Mutations in an antibody Fv directed at a STAS/SEC14 domain-containing protein

The target is a STAS/SEC14 domain-containing protein from Flavobacteriaceae: MFTIKRELPEDILGVAVSGKVTGADYDRLNPLMEQHKEKYGKIKLLVDIEEFKWPTAKAMWEDLKMGFRYLGTIKAMAVISDKDWIENVSESVGAIIPKLKVKGFETDERSEAIDWLKKF

The starting Fv, with VH and VL each numbered sequentially, is: VH: EVQLVQSGAEVKKPGESLKISCKGSGYTFTDYAIGWVRQMPGKGLEWMGDILLEYNFPTYSEKFKVQVTISADKSISTAYLQWSSLKASDTAMYYCARELTGRYSDPNYDYAYWGQGTLVTVSS VL: DIVMTQTPLSLSVTPGQPASISCRSSQSPVNSDGKNYPHWYLQKPGQSPQLLIYKTSDRASGVPDRFSGSGSGTDFTLKISRVEAEDVGVYYCSQYLYGLTTFGQGTKVEIK

Co-folded model of the target and the binder:
């Protein structure tokens, strides 16, 4: 399921991920992503993985590619996780989506993730 | 003063559609989530879902996600709960409620303000 | 699916005596940020619910200090140090976790 994270700069879209993510979840979120792109010209995304759903960063990218219609319009994505995903996220950026800037962050690094997203 | 004013009681037949409303006042409507809570006669509270008004983003409990639609009209500060086809088992009191802190924190759904309730009666 | 279990389901109290209501979650609410988020509500007869306690122990505006909340992990408690006639009604705990809110089944408090 997707929920919306708040307490973010207005040009940063934040989502939390928990449990199963279904086609209906993407259908619910895709209009919000389109609205955000329309308003700000690009999408800067913060993703908080509250319950670890994907075993690898590669699995995450494959699922996101299947679910989001607007993945190609995302300028930057910060991924917050309590797992050792950070190394895997860094390795995936250039191989899967070369135009997208992606960086992993630990659960106590929300401020660092926001600061990184502001650079774009 | 924060107020949530709900639409009046409804008497309906099975198979009919219904849309009930919750109008917020005394605050910036889009800064706060509105939740919907069902209470069947003589029963406890059941969370149905909510809507984040800033994002027009609904979330549903598994029990209700195919039974109702949660929506809003920001221009008149009003949230809605809607059925396409009512059943007799939909007879209940329906409350709307607003969270305490709003967009200034991540959701925790401490519903601080409640509407007066809308009684929906579905019978032949 | 989180289940919130309240005990007791009904409670008769002599005015001026303490009361205690327990709430147990089927799943720990501290998993993501280390904080408990159970809330407590009172529904007086014929009224809408009202928030009493949020985030385990914080009193809502206008709530008397005879109401207190505590707990951690899966076990939470609402205490009323001295029950008054105006405290009659049904008490509900709730929890928000992973995008969903769940209410307990309620505890009816009466004066004997």

All structures and binding outcomes described here are computed predictions rather than measurements.

1. The first variant is VH E99D+G102E+R103H+P107M. In the starting Fv, VH E99 forms a salt bridge with target R6, the backbones of VH G102 and R103 hydrogen-bond to target R6 and E7 respectively, and VH P107 grazes target I4 and R6. As a result of these mutations, much predicted affinity is lost. No reliable complex emerges; the shorter acid may fail to reach R6, or the loop may need its glycine.

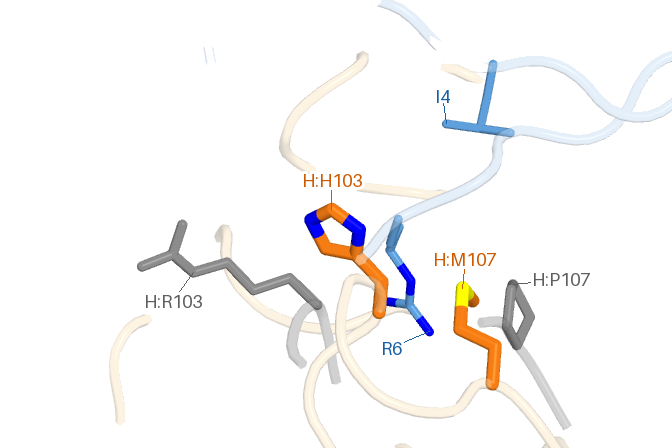
VH P107M and R103H overlaid on the parent pose, with old side chains in gray, new ones in orange and target I4 and R6 in blue. In every panel, a dashed line is a polar contact in that particular model; only those that persist from model to model count as bonds in the text.

2. VH G102E+R103A+S105N+P107E alters the same CDR-H3 loop, including S105, whose backbone hydrogen-bonds to target R6. Where these mutations are made, predicted affinity falls steeply, and the Fv cannot be placed with confidence. Retaining VH E99 is therefore insufficient, perhaps because loop shape also matters.

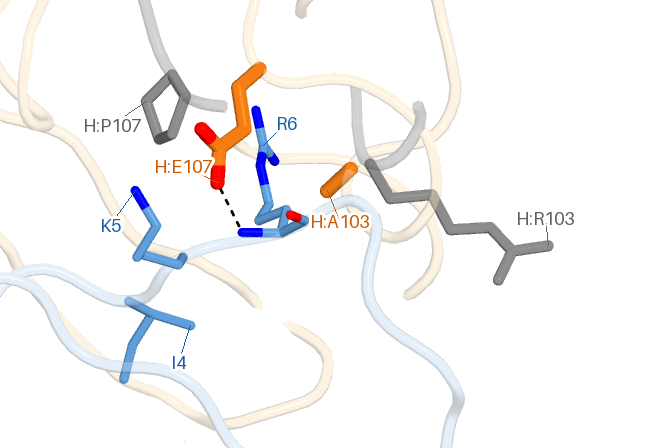
VH P107E and R103A with target I4, K5 and R6.

3. VL D33R+Y98F replaces a CDR-L1 aspartate that has no stable contact and a CDR-L3 tyrosine lying against target S18, E50 and E51. Predicted binding is up, and this variant becomes the parent sequence. VL R33 forms a salt bridge with target D48, hydrogen-bonds to the I49 backbone and rests against E50 and T107, while VL F98 keeps the tyrosine's partners. A positive charge beside this acidic patch is the likelier cause, although neither mutation is tested alone.

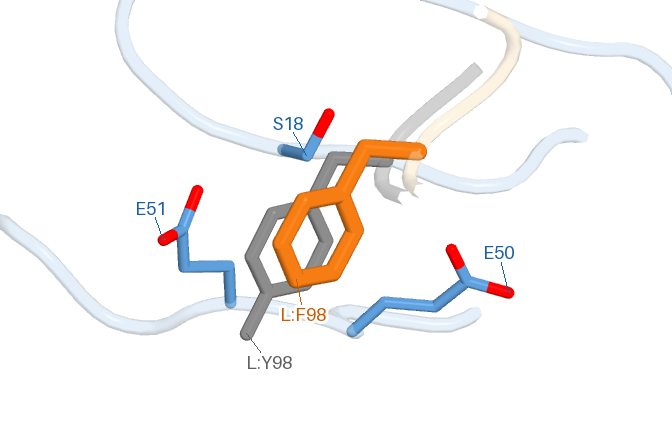
VL Y98F with target S18, E50 and E51.

4. VH E54Q+R103S+Y104D is combined with VL F98R. VH E54 has no stable contact, VH R103 now only brushes target R6 and E7, VH Y104 brushes E7, and VL F98 meets target S18, E50 and E51. Against the parent sequence, the variant is predicted to be a better binder, and it is carried forward. VH S103 hydrogen-bonds to target E7, VH D104 lies against K5 and R6, and VH L52 reaches R6, whereas VL R98 keeps only S18. A closer CDR-H3 fit, with an acid beside basic residues, plausibly explains the gain.

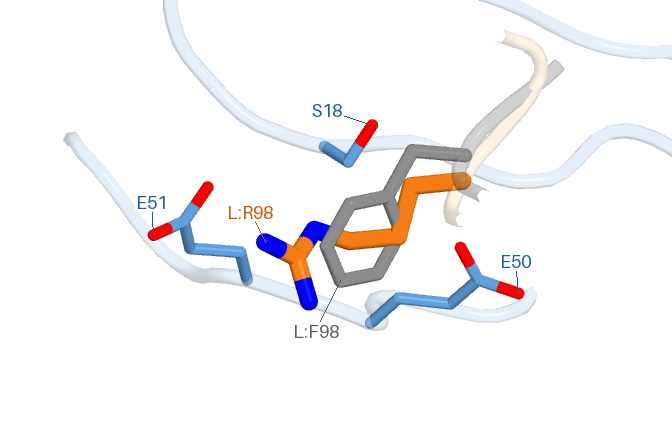
VL F98R with target S18, E50 and E51.

5. VH S103I with VL R33Y+R98G replaces the partners of target E7, D48 and S18, respectively. As a result, predicted affinity drops sharply. No dependable pose is found, but isoleucine cannot supply the serine's side-chain hydrogen bond, nor tyrosine the salt bridge to D48.

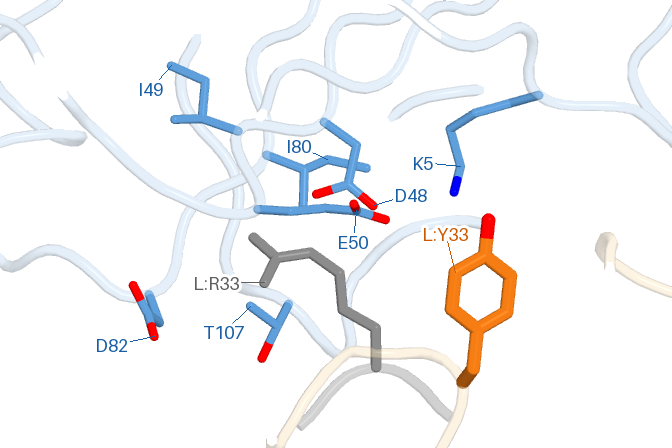
VL R33Y overlaid on the parent pose, with target K5, D48, I49, E50 and T107.

6. VH S103R accompanies VL R33D+P38V+L100V. VH S103 bonds to target E7, VL R33 pairs with D48, VL L100 touches M1, and VL P38 has no stable contact. With these mutations, modelled affinity falls far. VH R103 finds a salt bridge with target E10, but VL D33 is disengaged, VL V100 only skims M1, and VH D104 leaves K5 and R6. Returning an acid to the target's acidic patch probably contributes.

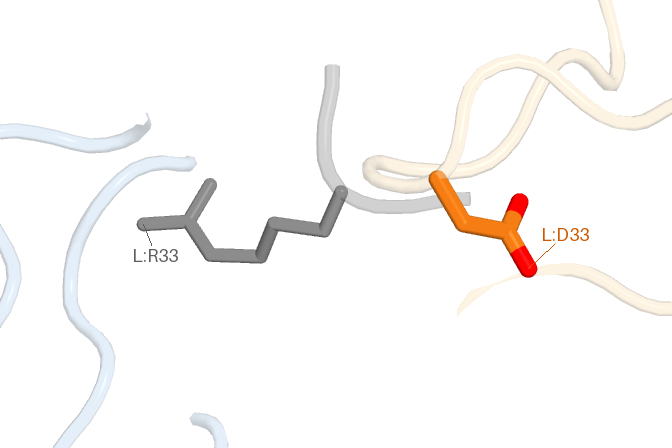
VL R33D with the parent Fv overlaid on the variant's pose and no target residue near enough to draw.

7. VL R98F+L100I changes the residues touching target S18 and M1. Predicted binding is essentially flat, and the parent sequence is retained. VL F98 adds contact with target E50 and E51, and VL I100 still covers M1. Both positions seem to allow some latitude, unless opposing effects cancel.

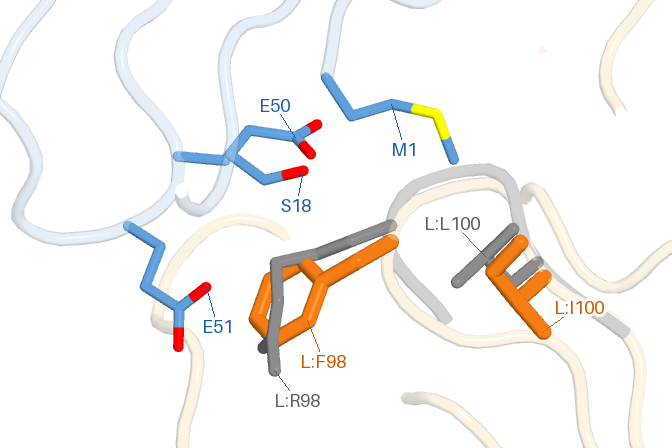
VL R98F and L100I with target M1, S18, E50 and E51.

8. VH D31W+D104E replaces one aspartate that grazes target R6 and another that sits against K5 and R6. Against the parent sequence, the pair is predicted to leave a far poorer binder. VH W31 remains peripheral, VH E104 merely brushes target E7, and the hydrogen bonds from VH S103 to E7 and VH T59 to R28 disappear. The longer acid may fit badly, though the bulky tryptophan could also be responsible.

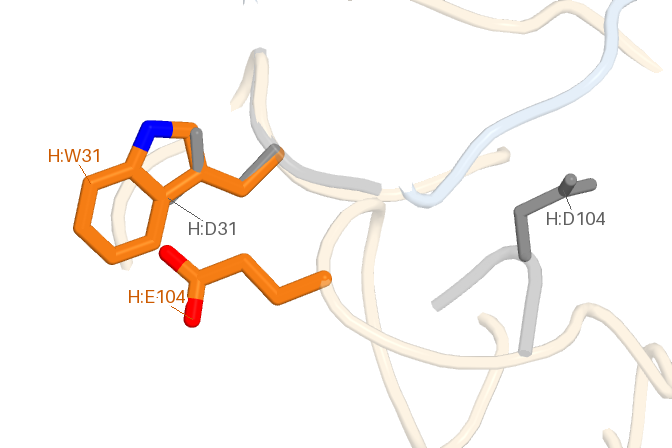
VH D104E and D31W with the parent Fv overlaid on the variant's pose and no target residue near enough to draw.

9. VH G102P+D104N is joined to VL R33S+L100V. VH G102 grazes target R6, VH D104 meets K5 and R6, VL R33 pairs with D48, and VL L100 covers M1. As a result of the mutations, a large amount of predicted affinity is lost. VH P102 and VL S33 make no stable contact, while VH N104 and VL V100 scarcely reach target E7 and M1. Removing complementary charges and stiffening the loop are both plausible causes.

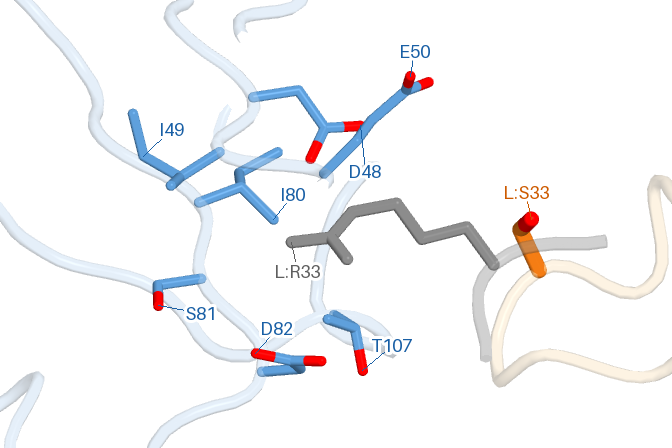
VL R33S with target D48, I49, E50, I80 and T107.

10. VH S103R with VL R98F exchanges the partners of target E7 and S18. Where both are made, computed affinity declines. VH R103 bridges to target E10 and VL F98 touches S18 and E51, but VH D104 loses K5 and R6, even as the backbones of VH G102 and S105 regain bonds to R6. Since VL R98F appears tolerated in variant 7, the long arginine, rearranging CDR-H3, is the likelier cause.

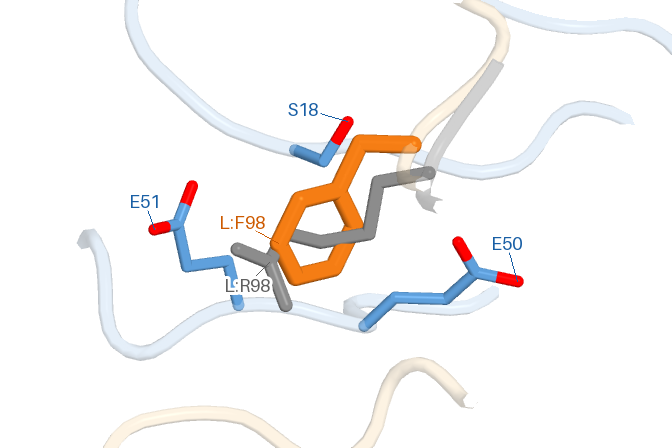
VL R98F with target S18, E50 and E51.

11. VL R33D+R98Y restores the starting residues in place of the arginines contacting target D48 and S18. Predicted binding is far down relative to the parent sequence. VL Y98 keeps S18, but VL D33 holds nothing, and VH contacts with target K5, E7 and R28 are lost. This supports the inference that VL R33 helps seat the whole Fv.

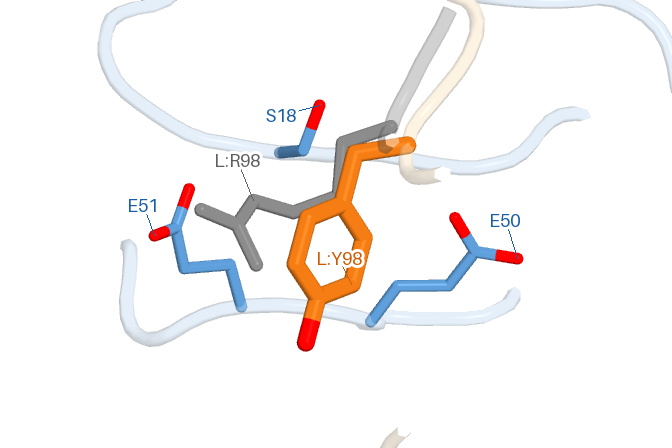
VL R98Y with target S18, E50 and E51.

12. VH E99Q with VL S32H changes the salt-bridge partner of target R6 and a serine that grazes target D82. Against the parent sequence, the Fv is predicted to be a much poorer binder, with no reliable pose. Glutamine is similar to glutamate in size but uncharged, which points to the salt bridge, although crowding by histidine cannot be excluded.

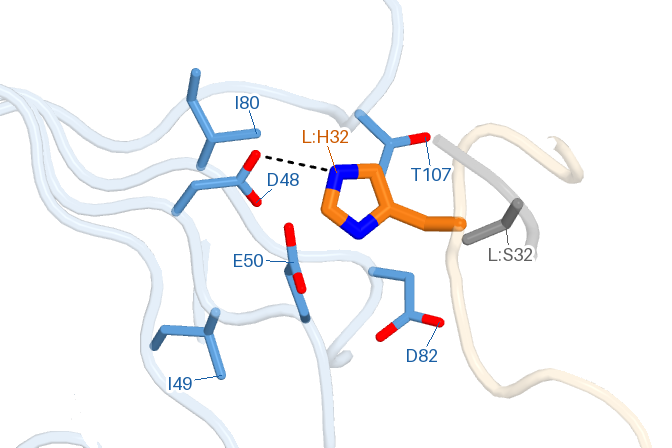
VL S32H with target D48, I49, E50, I80, D82 and T107.

13. VH Y55M+F57M replaces CDR-H2 aromatics that both lie against target I4, with Y55 also meeting target L32 and F57 meeting R28 and L29. As a result, modelled affinity is greatly reduced, and the Fv has no clear placement. Flexible methionines, though hydrophobic, probably cannot reproduce the broad packing surface of the rings.

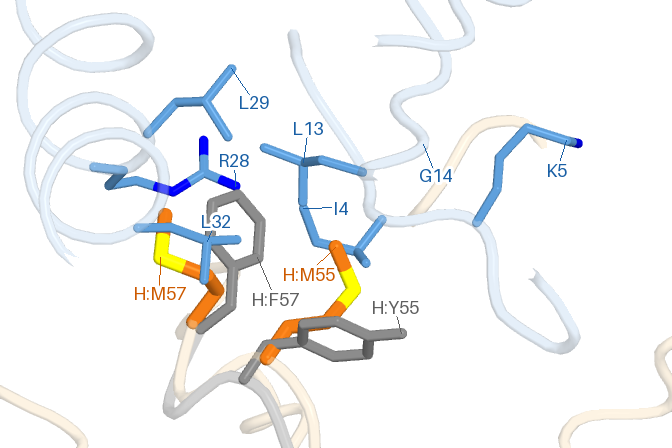
VH Y55M and F57M overlaid on the parent pose, with target I4, R28, L29 and L32.

14. VH N108A+D110V, at positions without stable target contact, is combined with VL R98F, where the arginine touches target S18. With these mutations, predicted affinity climbs, and the variant becomes the parent sequence. VL F98 meets target S18, E50 and E51, VH F57 gains L32, and the VH S103 backbone bonds to R6, although VH D104 leaves K5 and approaches the like-charged E7. VH A108 and V110 still lack stable contacts, so any contribution from them is presumably indirect, perhaps through loop conformation.

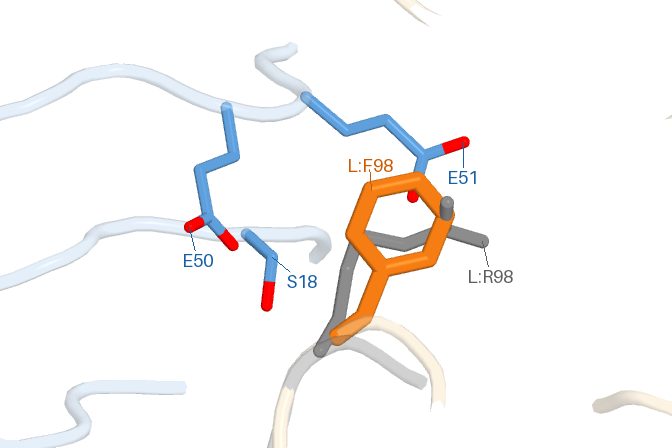
VL R98F with target S18, E50 and E51.

15. VH F57P is paired with VL R33K. VH F57 now spans target F2, T3, I4, R28, L29 and L32, while VL R33 pairs with target D48 and bonds to the I49 and I80 backbones. Predicted binding is sharply down, and no trustworthy complex results. Proline lacks the aromatic surface, and lysine keeps the charge without arginine's spread of hydrogen-bond donors; either could account for the loss.

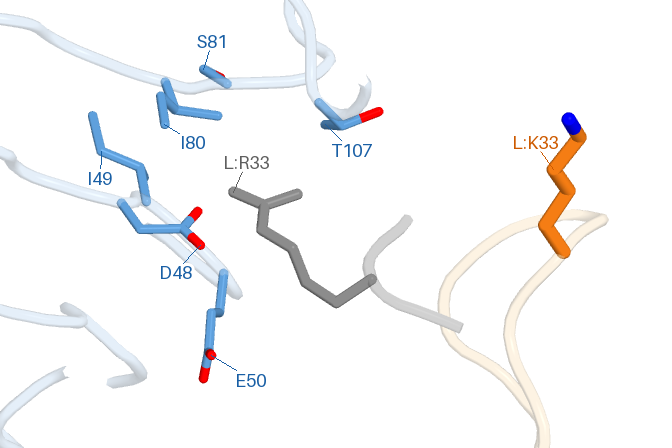
VL R33K overlaid on the parent pose, with target D48, I49, E50, I80 and T107.

16. VH D31N+S103R changes an aspartate that grazes target R6 and the serine bonded to R6 and E7. Against the parent sequence, this is predicted to give a far poorer binder. VH N31 has no stable contact, VH R103 only skims target R6 and E7, and VH D104 loses its packing and hydrogen bond with R6. As in variants 6 and 10, arginine seems to displace its neighbour.

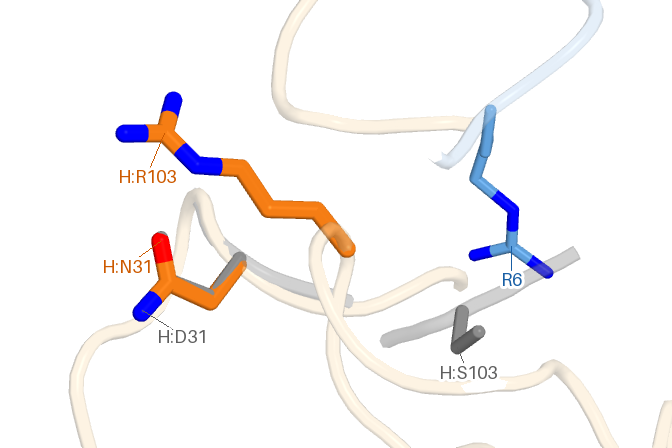
VH S103R and D31N near target R6, with the parent Fv overlaid on the variant's pose.

The best design is variant 14, which carries VH E54Q+R103S+Y104D+N108A+D110V and VL D33R+Y98F. It is predicted to bind far better than the starting Fv, with a confidently modelled interface: VH: EVQLVQSGAEVKKPGESLKISCKGSGYTFTDYAIGWVRQMPGKGLEWMGDILLQYNFPTYSEKFKVQVTISADKSISTAYLQWSSLKASDTAMYYCARELTGSDSDPAYVYAYWGQGTLVTVSS VL: DIVMTQTPLSLSVTPGQPASISCRSSQSPVNSRGKNYPHWYLQKPGQSPQLLIYKTSDRASGVPDRFSGSGSGTDFTLKISRVEAEDVGVYYCSQYLFGLTTFGQGTKVEIK

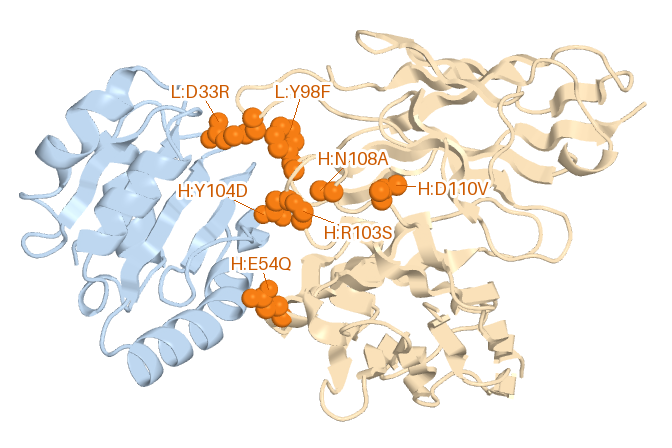
The final complex, with the target in pale blue, the Fv in pale orange and side chains that differ from the start as orange spheres.

Against this target, the predictions favor complementary charge alongside aromatic packing. Target R6 is best served by the acids VH E99 and D104, with the small, polar VH S103 bonding to R6 and E7. The acidic patch at target D48 and E50 favors arginine at VL 33. The surface around target I4, R28 and L32 favors the rings of VH Y55 and F57, supported by VH L52. VL 98 and 100 appear more permissive, with phenylalanine suiting target S18, E50 and E51, and leucine or isoleucine covering M1.

The predictions disfavor variants that replace VL R33, even with lysine, enlarge VH S103, alter VH E99, G102 or D104, or remove the CDR-H2 aromatics. Because every variant combines mutations, these preferences for individual positions remain inferences.